Scientist: How does a small helical protein cover a patch of oily side chains while accommodating the charges around it? That is the problem posed by this site on 3-isopropylmalate dehydratase from unclassified Betaproteobacteria.

Target, possibly a single domain: MKVTGTVWKFPQDDINTDQIRRSIYSHLPLKEQAKHCLETIDPEFPAKVSPGDILVGGKNFGCGSSRPAHLALMAMGIAAVVAESFGRLFFRNSISGGLLVTPCPGVVDFVNTGDRIEVDTAAGTVSNLTTGASMKCAPLPAFLREMVELGGEKPYLKARLARDAKAGAGA

Starting 69-residue binder: DDDDDDEKIAKLRASVNELIDIYMALFRRLFGDDDDDDDDDDDDKDARLQRLFKRMESQLDDFVDRVRQ

Predicted complex (target, then binder):
Amino acid sequence: MKVTGTVWKFPQDDINTDQIRRSIYSHLPLKEQAKHCLETIDPEFPAKVSPGDILVGGKNFGCGSSRPAHLALMAMGIAAVVAESFGRLFFRNSISGGLLVTPCPGVVDFVNTGDRIEVDTAAGTVSNLTTGASMKCAPLPAFLREMVELGGEKPYLKARLARDAKAGAGA
Amino acid sequence: DDDDDDEKIAKLRASVNELIDIYMALFRRLFGDDDDDDDDDDDDKDARLQRLFKRMESQLDDFVDRVRQ
């Protein structure tokens, strides 16, 4: 799975789910929540982000709680989050909800806001198209990539239950 | 049909979450600053992950087959 987009870098460690989407907005429709994501860290971000943009974060991105901050990022049109590491619940919720998230140690020093990058989760690479440089990170497992491609856990598991497990033996 | 699939999906969810937790724990062990070994290169860590990924996919296939029964 490859994704190309413009970077928004939030290099701080421990950006929690309330910083991603403040709990005071949890009752609003997701489209309205999306107007406020990460506003306490970068007040210009919600107004300037474009669909298809890629977030870059530090360590433990999405820590703190199981609140579904990933849904607000998806409604904002974020194509992927690449971070030094993720909070456990945010990572699970993001994949299960269909948001591409992948750890990539070293990424914060590799990109700047405004760079164009290509993330290849099968190869485990990030290419900075603005600078011409590439870096290696670990690949994302195939079942996680497929889960995101199909739109989350439920459509993925429906597809797996319908699929003949032996049909792929000849590949 | 859809209601039966929803029950099967609920049974599989815990197994999927466990596999995700195993992936995150292994990733932190292999690429975490505390366990960075100068003798390990990136190709060796990738090979270990690929072997784990194949085992996880096989376990997931087995879970799905049992639930489909």

Colleague: All structures and binding effects here are predictions, not measurements. Mutations are always in the binder, and the partners they touch belong to the target.

Scientist: The first trial is R13Q+V16I+N17A+F53Y. In helix 1, R13 forms a salt bridge with E153, V16 touches L157 and N17 touches R92. In helix 2, F53 lies on P139, L140 and P141. What would you anticipate?

Colleague: A predicted improvement, making this the incumbent. Q13 hydrogen-bonds to E153, I16 reaches F143 and M147, A17 stays against R92, and Y53 hydrogen-bonds to the P139 backbone. Fuller hydrophobic packing and the added hydroxyl may both help, but their effects can't be separated.

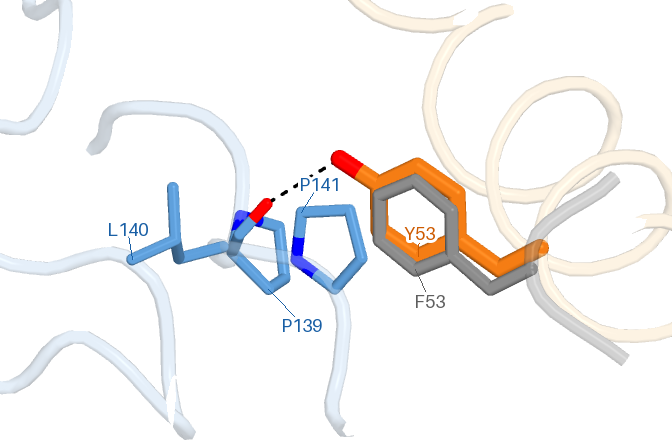
F53Y beside target P139, L140 and P141, with the old side chain gray, the new one orange and target residues blue. Here and below, any dashes link polar atoms that lie close in one sampled model; the discussion ignores those that don't recur across predictions.

Scientist: Next is I9Y+D33W+Y53F. I9 in helix 1 touches L157 and K158, loop residue D33 pairs with K59, and Y53 has that backbone bond. Is binding gained or reduced?

Colleague: Sharply reduced, by prediction. Y9 keeps only L157, W33 finds no steady partner, and F53 trades the bond for contact with L140. Tyrosine may fit poorly at position 9, though nothing isolates it.

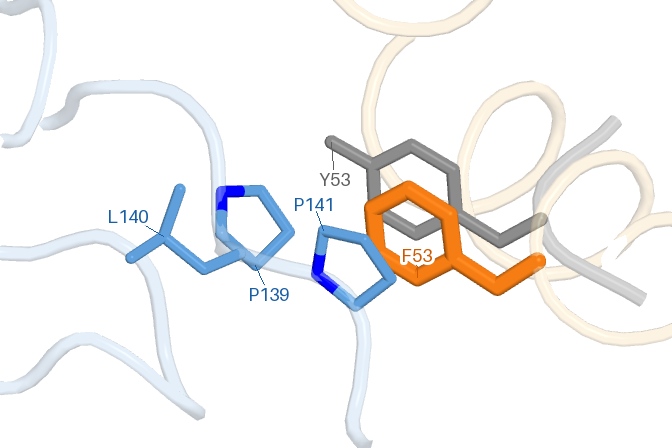
Y53F with target P139, L140 and P141.

Scientist: Take L12I+I20V+D33E+Y53F. In helix 1, L12 touches L157 and L161, and I20 meets F91, R92 and L144. D33 and Y53 still hold K59 and P139. Is binding preserved?

Colleague: No, predicted binding falls steeply. I12 loses L161, V20 loses L144, and both polar links go. Even conservative changes in branching or length may leave gaps in a hydrophobic interface.

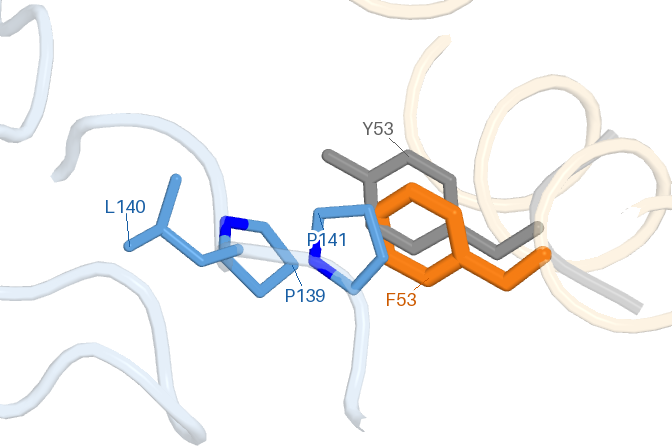
Y53F against the target's P139 to P141 loop.

Scientist: Suppose I order A17S+Y53N+E57S+L60K. A17 touches R92. Along helix 2, Y53 covers P139 and P141, E57 grazes A142, and L60 meets F143 and Y156. Better or worse than the incumbent?

Colleague: Much worse, as modelled. S17 and N53 hardly reach their partners, S57 has none, and K60 loses Y156. Removing a ring and putting charge beside F143 probably both undermine packing.

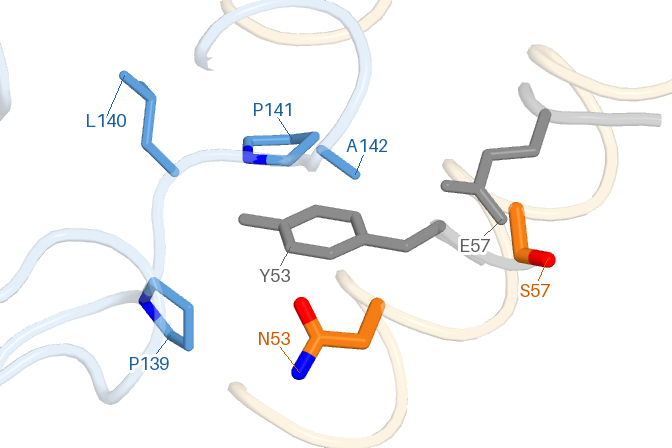
Y53N+E57S with target P139, P141 and A142.

Scientist: What do you expect from M24F+D40A+Y53H? M24 in helix 1 touches F86, R88 and F91, loop residue D40 has no steady partner, and Y53 bonds to P139.

Colleague: A large predicted decline. F24 keeps methionine's partners and adds G87, A40 stays free, and H53 touches only P141. Losing both packing and bonding at P139 is a plausible cause.

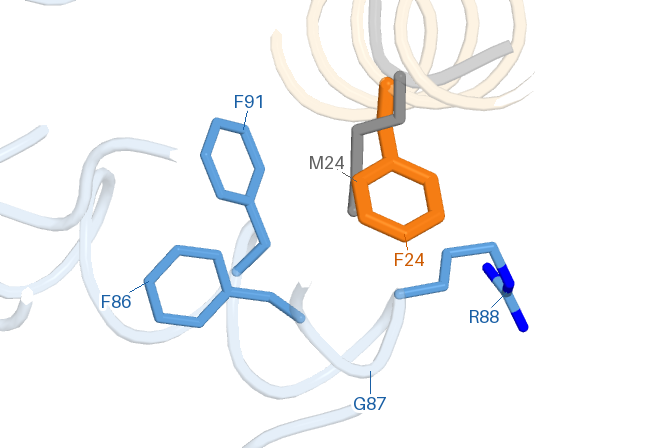
M24F with target F86, G87, R88 and F91.

Scientist: Now A17E+M24N+Q50F+R68D. A17 touches R92, and M24 lies against F86, R88 and F91. In helix 2, Q50 skims P139, while R68 pairs with D164 and touches A165. Gained or reduced?

Colleague: Reduced, in the prediction. E17 sits near the like-charged E153, F50 has no steady contact, and D68 loses the salt bridge. N24 bonds to the F86 backbone but gives up R88. Acids placed near target acids may be part of the cost.

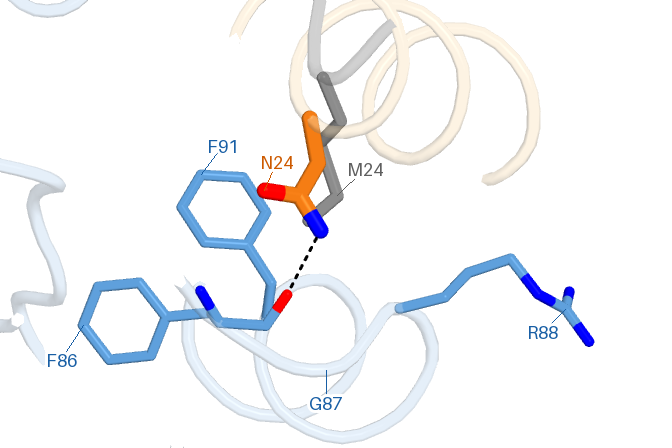
M24N with target F86, R88 and F91.

Scientist: Does Y23T+M24F+D33G+R68K preserve binding? Y23 in helix 1 spans F91, L140, P141 and L144, with M24 also on F91. D33 pairs with K59, and R68 with D164.

Colleague: Yes, predicted binding is essentially preserved, and the incumbent stays. T23 keeps P141 and L144, F24 adds G87, and the binder's F27 picks up F91 and L140, perhaps compensating for the lost ring. K68 still bonds to the D164 backbone. G33 drops K59, so that bridge looks dispensable.

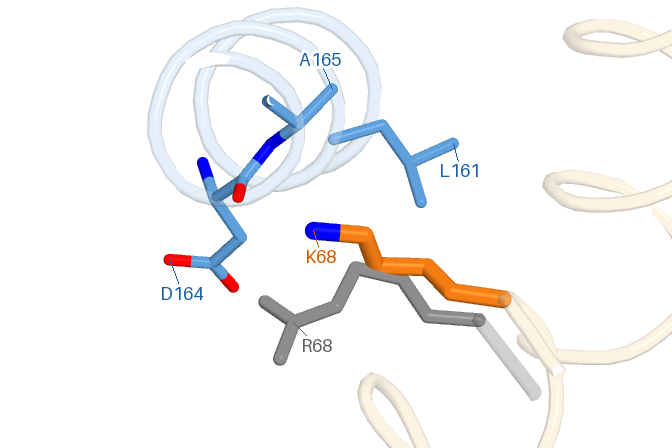
R68K with target L161, D164 and A165.

Scientist: Would Y23T+M24F+D46E+Q50R be a better or worse order? Y23 and M24 share F91, D46 in helix 2 pairs with K136, and Q50 skims P139.

Colleague: Neither, it's predicted to be about the same. T23 and F24 sit as before. E46 keeps the bridge, R50 bonds to the A122 backbone, and both touch P139, without net benefit. F24 again looks tolerable, at least beside T23, which points toward Y53H in the earlier drop.

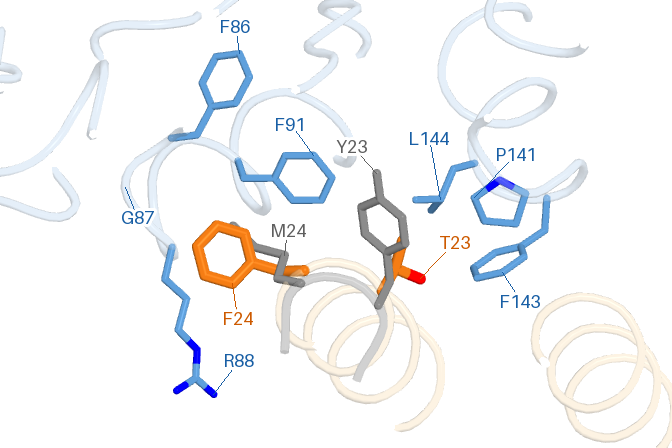
M24F+Y23T with target F86, R88, F91, P141 and L144.

Scientist: What would you anticipate for M24V+D33E+D61Y+R68D? M24 touches F86, R88 and F91. D33, helix 2's D61 and R68 form salt bridges with K59, R160 and D164, respectively.

Colleague: A steep computed decline. V24 reaches only F91, E33 has no steady partner, and Y61 and D68 merely brush the target. Short side chains at 24 and aspartate at 68 have now coincided in both declines involving them, so either could be responsible.

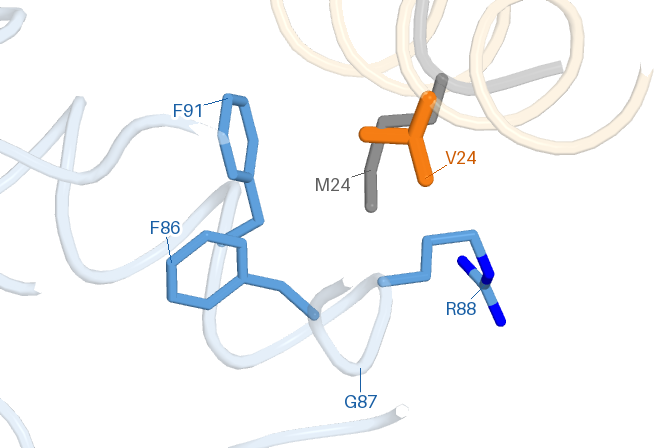
M24V with target F86, R88 and F91.

Scientist: Then F27Q+D42E+Q50R. F27 in helix 1 lies on P103, P105 and A138, D42 in helix 2 has no steady partner, and Q50 skims P139. Gained or reduced?

Colleague: Gained, by prediction, so this becomes the incumbent. Q27 keeps only P103, E42 reaches K136, and R50 touches P139 and bonds to the A122 backbone, despite the nearby positive K136. The binder's F31 also gains C137. This edge may settle better with long polar side chains, but Q50R was already in a neutral trial and can't simply take the credit.

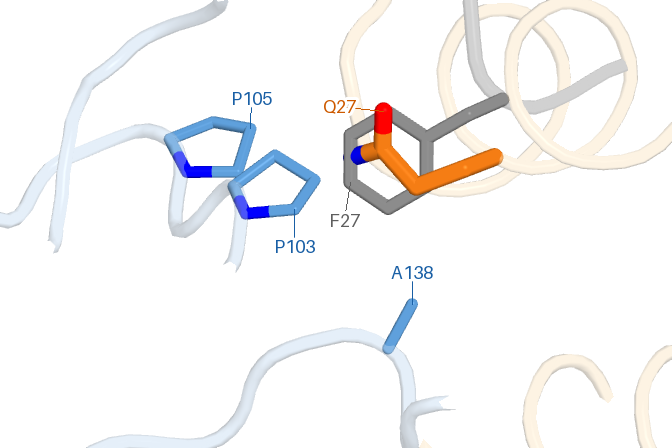
F27Q with target P103, P105 and A138.

Scientist: Is binding preserved with D46E+D61Q+R68K? D46 pairs with K136 and touches P139, D61 pairs with R160, and R68 rests on D164.

Colleague: Essentially, yes, in the model, and the incumbent stands. E46 keeps its bridge, Q61 hydrogen-bonds to R160 and D164, and K68 bonds to the L161 and D164 backbones. The binder's E57 takes over pairing with R160, suggesting these polar links are interchangeable.

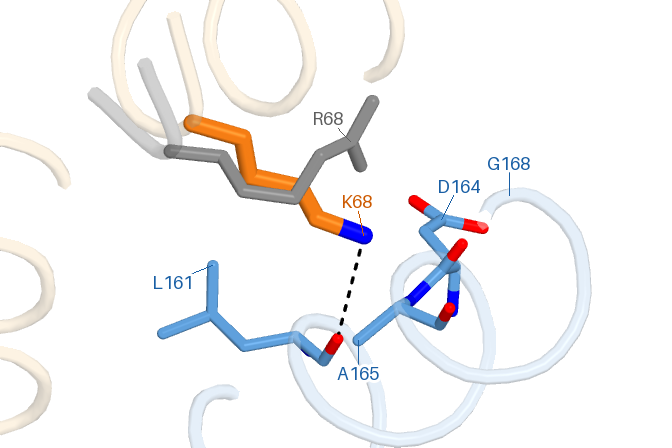
R68K with target L161, D164 and A165.

Scientist: I'm considering ordering D5S+I9V+V64A. In helix 1, D5 grazes L161 and I9 touches K158. In helix 2, V64 rests on R160. Better or worse?

Colleague: Predicted binding is far worse. S5 has no steady contact, and V9 and A64 only brush the target. The stems of lysine and arginine offer hydrophobic surface, which the shorter residues probably leave uncovered.

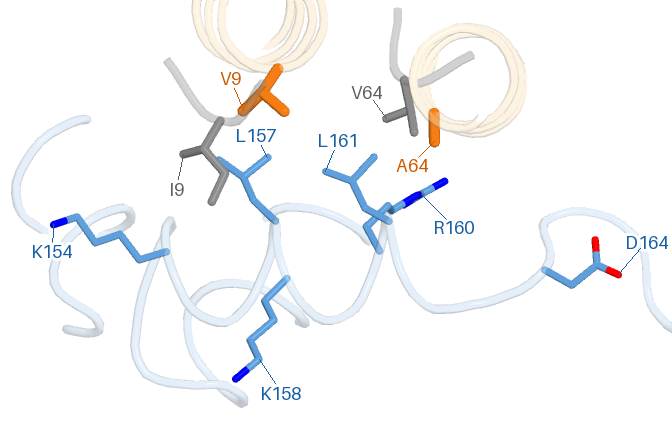
I9V+V64A with target K158, R160 and L161.

Scientist: What about D5E+Y23T+Y53F+D61Q? D5 grazes L161, Y23 spans F91, P103, L140, P141 and L144, Y53 bonds to P139, and D61 pairs with R160.

Colleague: I'd expect essentially no change. E5 remains marginal, T23 keeps P141 and L144, F53 covers P139 through P141, and Q61 bonds to R160 and D164. The tyrosine hydroxyl at 53 thus looks optional, although the binder's Q27 now bonds to the P139 backbone and may compensate.

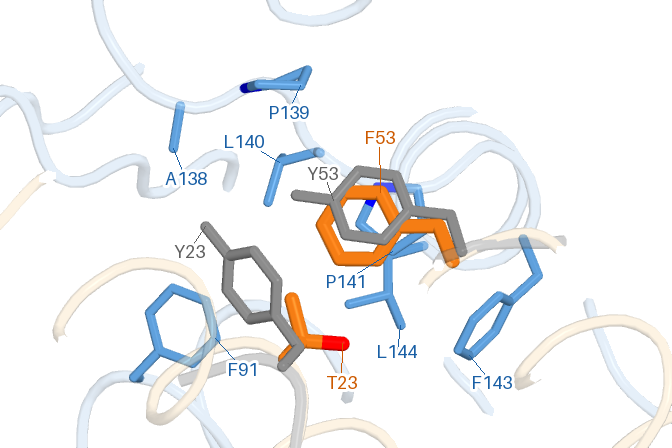
Y23T+Y53F with target F91, P139, L140, P141 and L144.

Scientist: Is binding gained or reduced with Q13K+D46W+D61E+R68N? Q13 hydrogen-bonds to E153, D46 pairs with K136, D61 pairs with R160, and R68 touches D164.

Colleague: Reduced, as computed. K13 touches E153 without bonding. W46 spreads from K136 to P139 but forfeits the bridge, and the binder's R50 loses A122. E61 keeps R160 while approaching the like-charged D164, and N68 bonds to D164 and the L161 backbone. Extra bulk apparently doesn't repay the disturbed polar contacts.

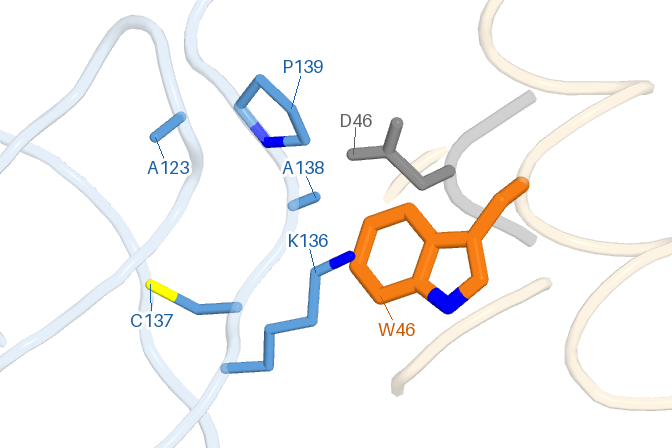
D46W with target K136, C137, A138 and P139.

Scientist: Does binding survive Q13I+I20V+F31W+R50K? Q13 bonds to E153, I20 meets F91, R92 and L144, F31 in helix 1 covers C137 and A138, and R50 bonds to A122.

Colleague: It's predicted to weaken. I13 can't hydrogen-bond through its side chain, K50 has no steady contact, and W31 adds K136. V20 again misses L144, so isoleucine's extra carbon may matter, though it never changes alone.

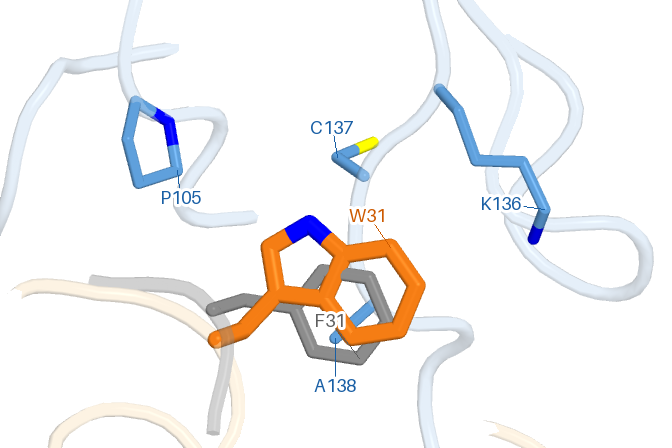
F31W with target K136, C137 and A138.

Scientist: Should I order L19F+R28L+F31L+L60F? In helix 1, L19 touches F143, R28 has no steady partner, and F31 covers C137 and A138. L60 meets F143 and Y156.

Colleague: It's predicted to bind much worse than the incumbent. F19 keeps F143, L28 stays free, L31 loses C137, and F60 loses F143. Added rings may crowd the space around F143 that the leucines fit.

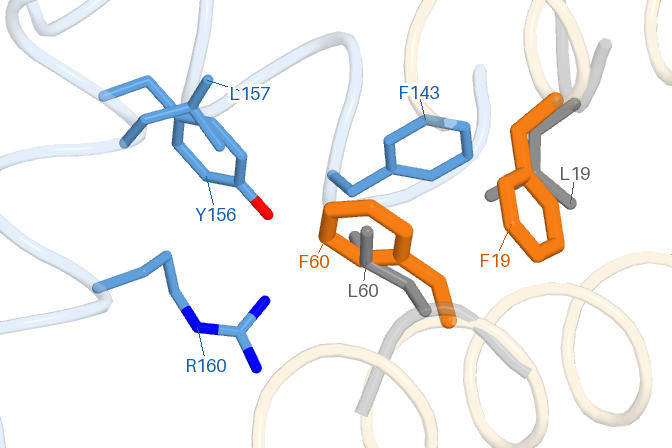
L60F+L19F with target F143 and Y156.

Scientist: What would you anticipate for L12D+D46E+Y53I+E57F? L12 touches L157 and L161, D46 pairs with K136, Y53 lies on P139 and P141, and E57 grazes A142 and F143.

Colleague: A large predicted decline, with no reliable bound arrangement from which to read contacts. D46E was tolerated before. General chemistry casts suspicion on a charge facing leucines and on losing the ring at 53.

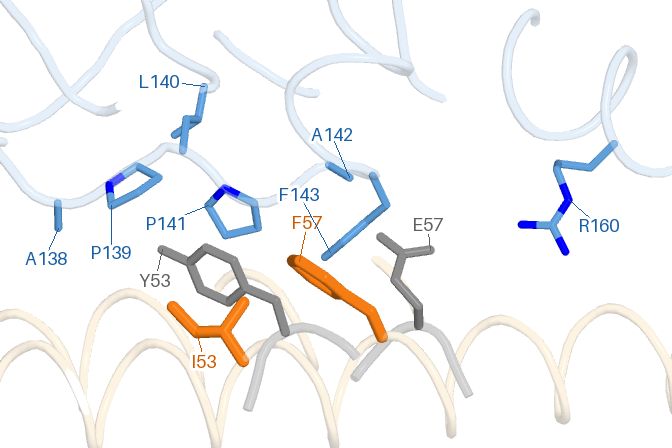
E57F+Y53I with target P139, P141, A142 and F143.

Scientist: Which design is best overall?

Colleague: The incumbent, carrying R13Q+V16I+N17A+F53Y and then F27Q+D42E+Q50R. It is predicted to bind far better than the start, with a confidently modelled interface.

Final binder: DDDDDDEKIAKLQASIAELIDIYMALQRRLFGDDDDDDDDDEDDKDARLRRLYKRMESQLDDFVDRVRQ

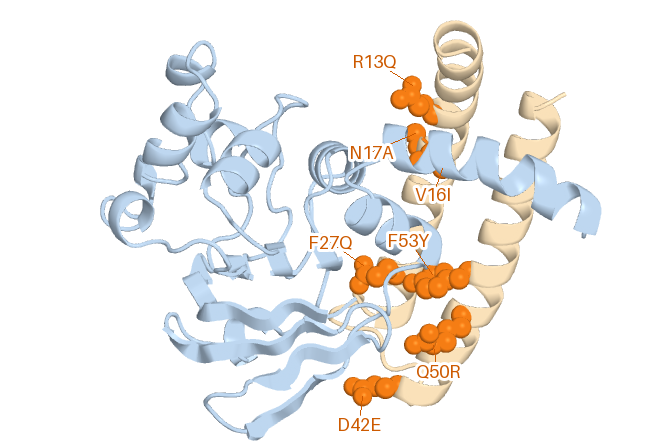
The final complex, with the target pale blue, the binder pale orange and side chains that differ from the start as orange spheres.

Scientist: So what does this target want from a binder?

Colleague: With the caveat that mutations always came in groups, the predictions favor closely fitted aliphatic residues. That means binder I9 and L12 against the target's L157 to L161 stretch, I16, L19 and L60 around F143, I20 reaching L144, and V64 on R160. Position 53 suits tyrosine or phenylalanine over the target's prolines, position 24 methionine or phenylalanine against F91, and F31 covers C137 and A138. Position 23 tolerates threonine.

At the rim, they favor polar partners: binder Q13 for the target's E153, an acid at 46 for K136, aspartate or glutamine at 61 for R160, and arginine or lysine at 68 near D164, along with the Q27, E42 and R50 combination. They argue against shortening the packed aliphatic residues, crowding F143, putting charge on hydrophobic patches, or placing acids beside E153 and D164.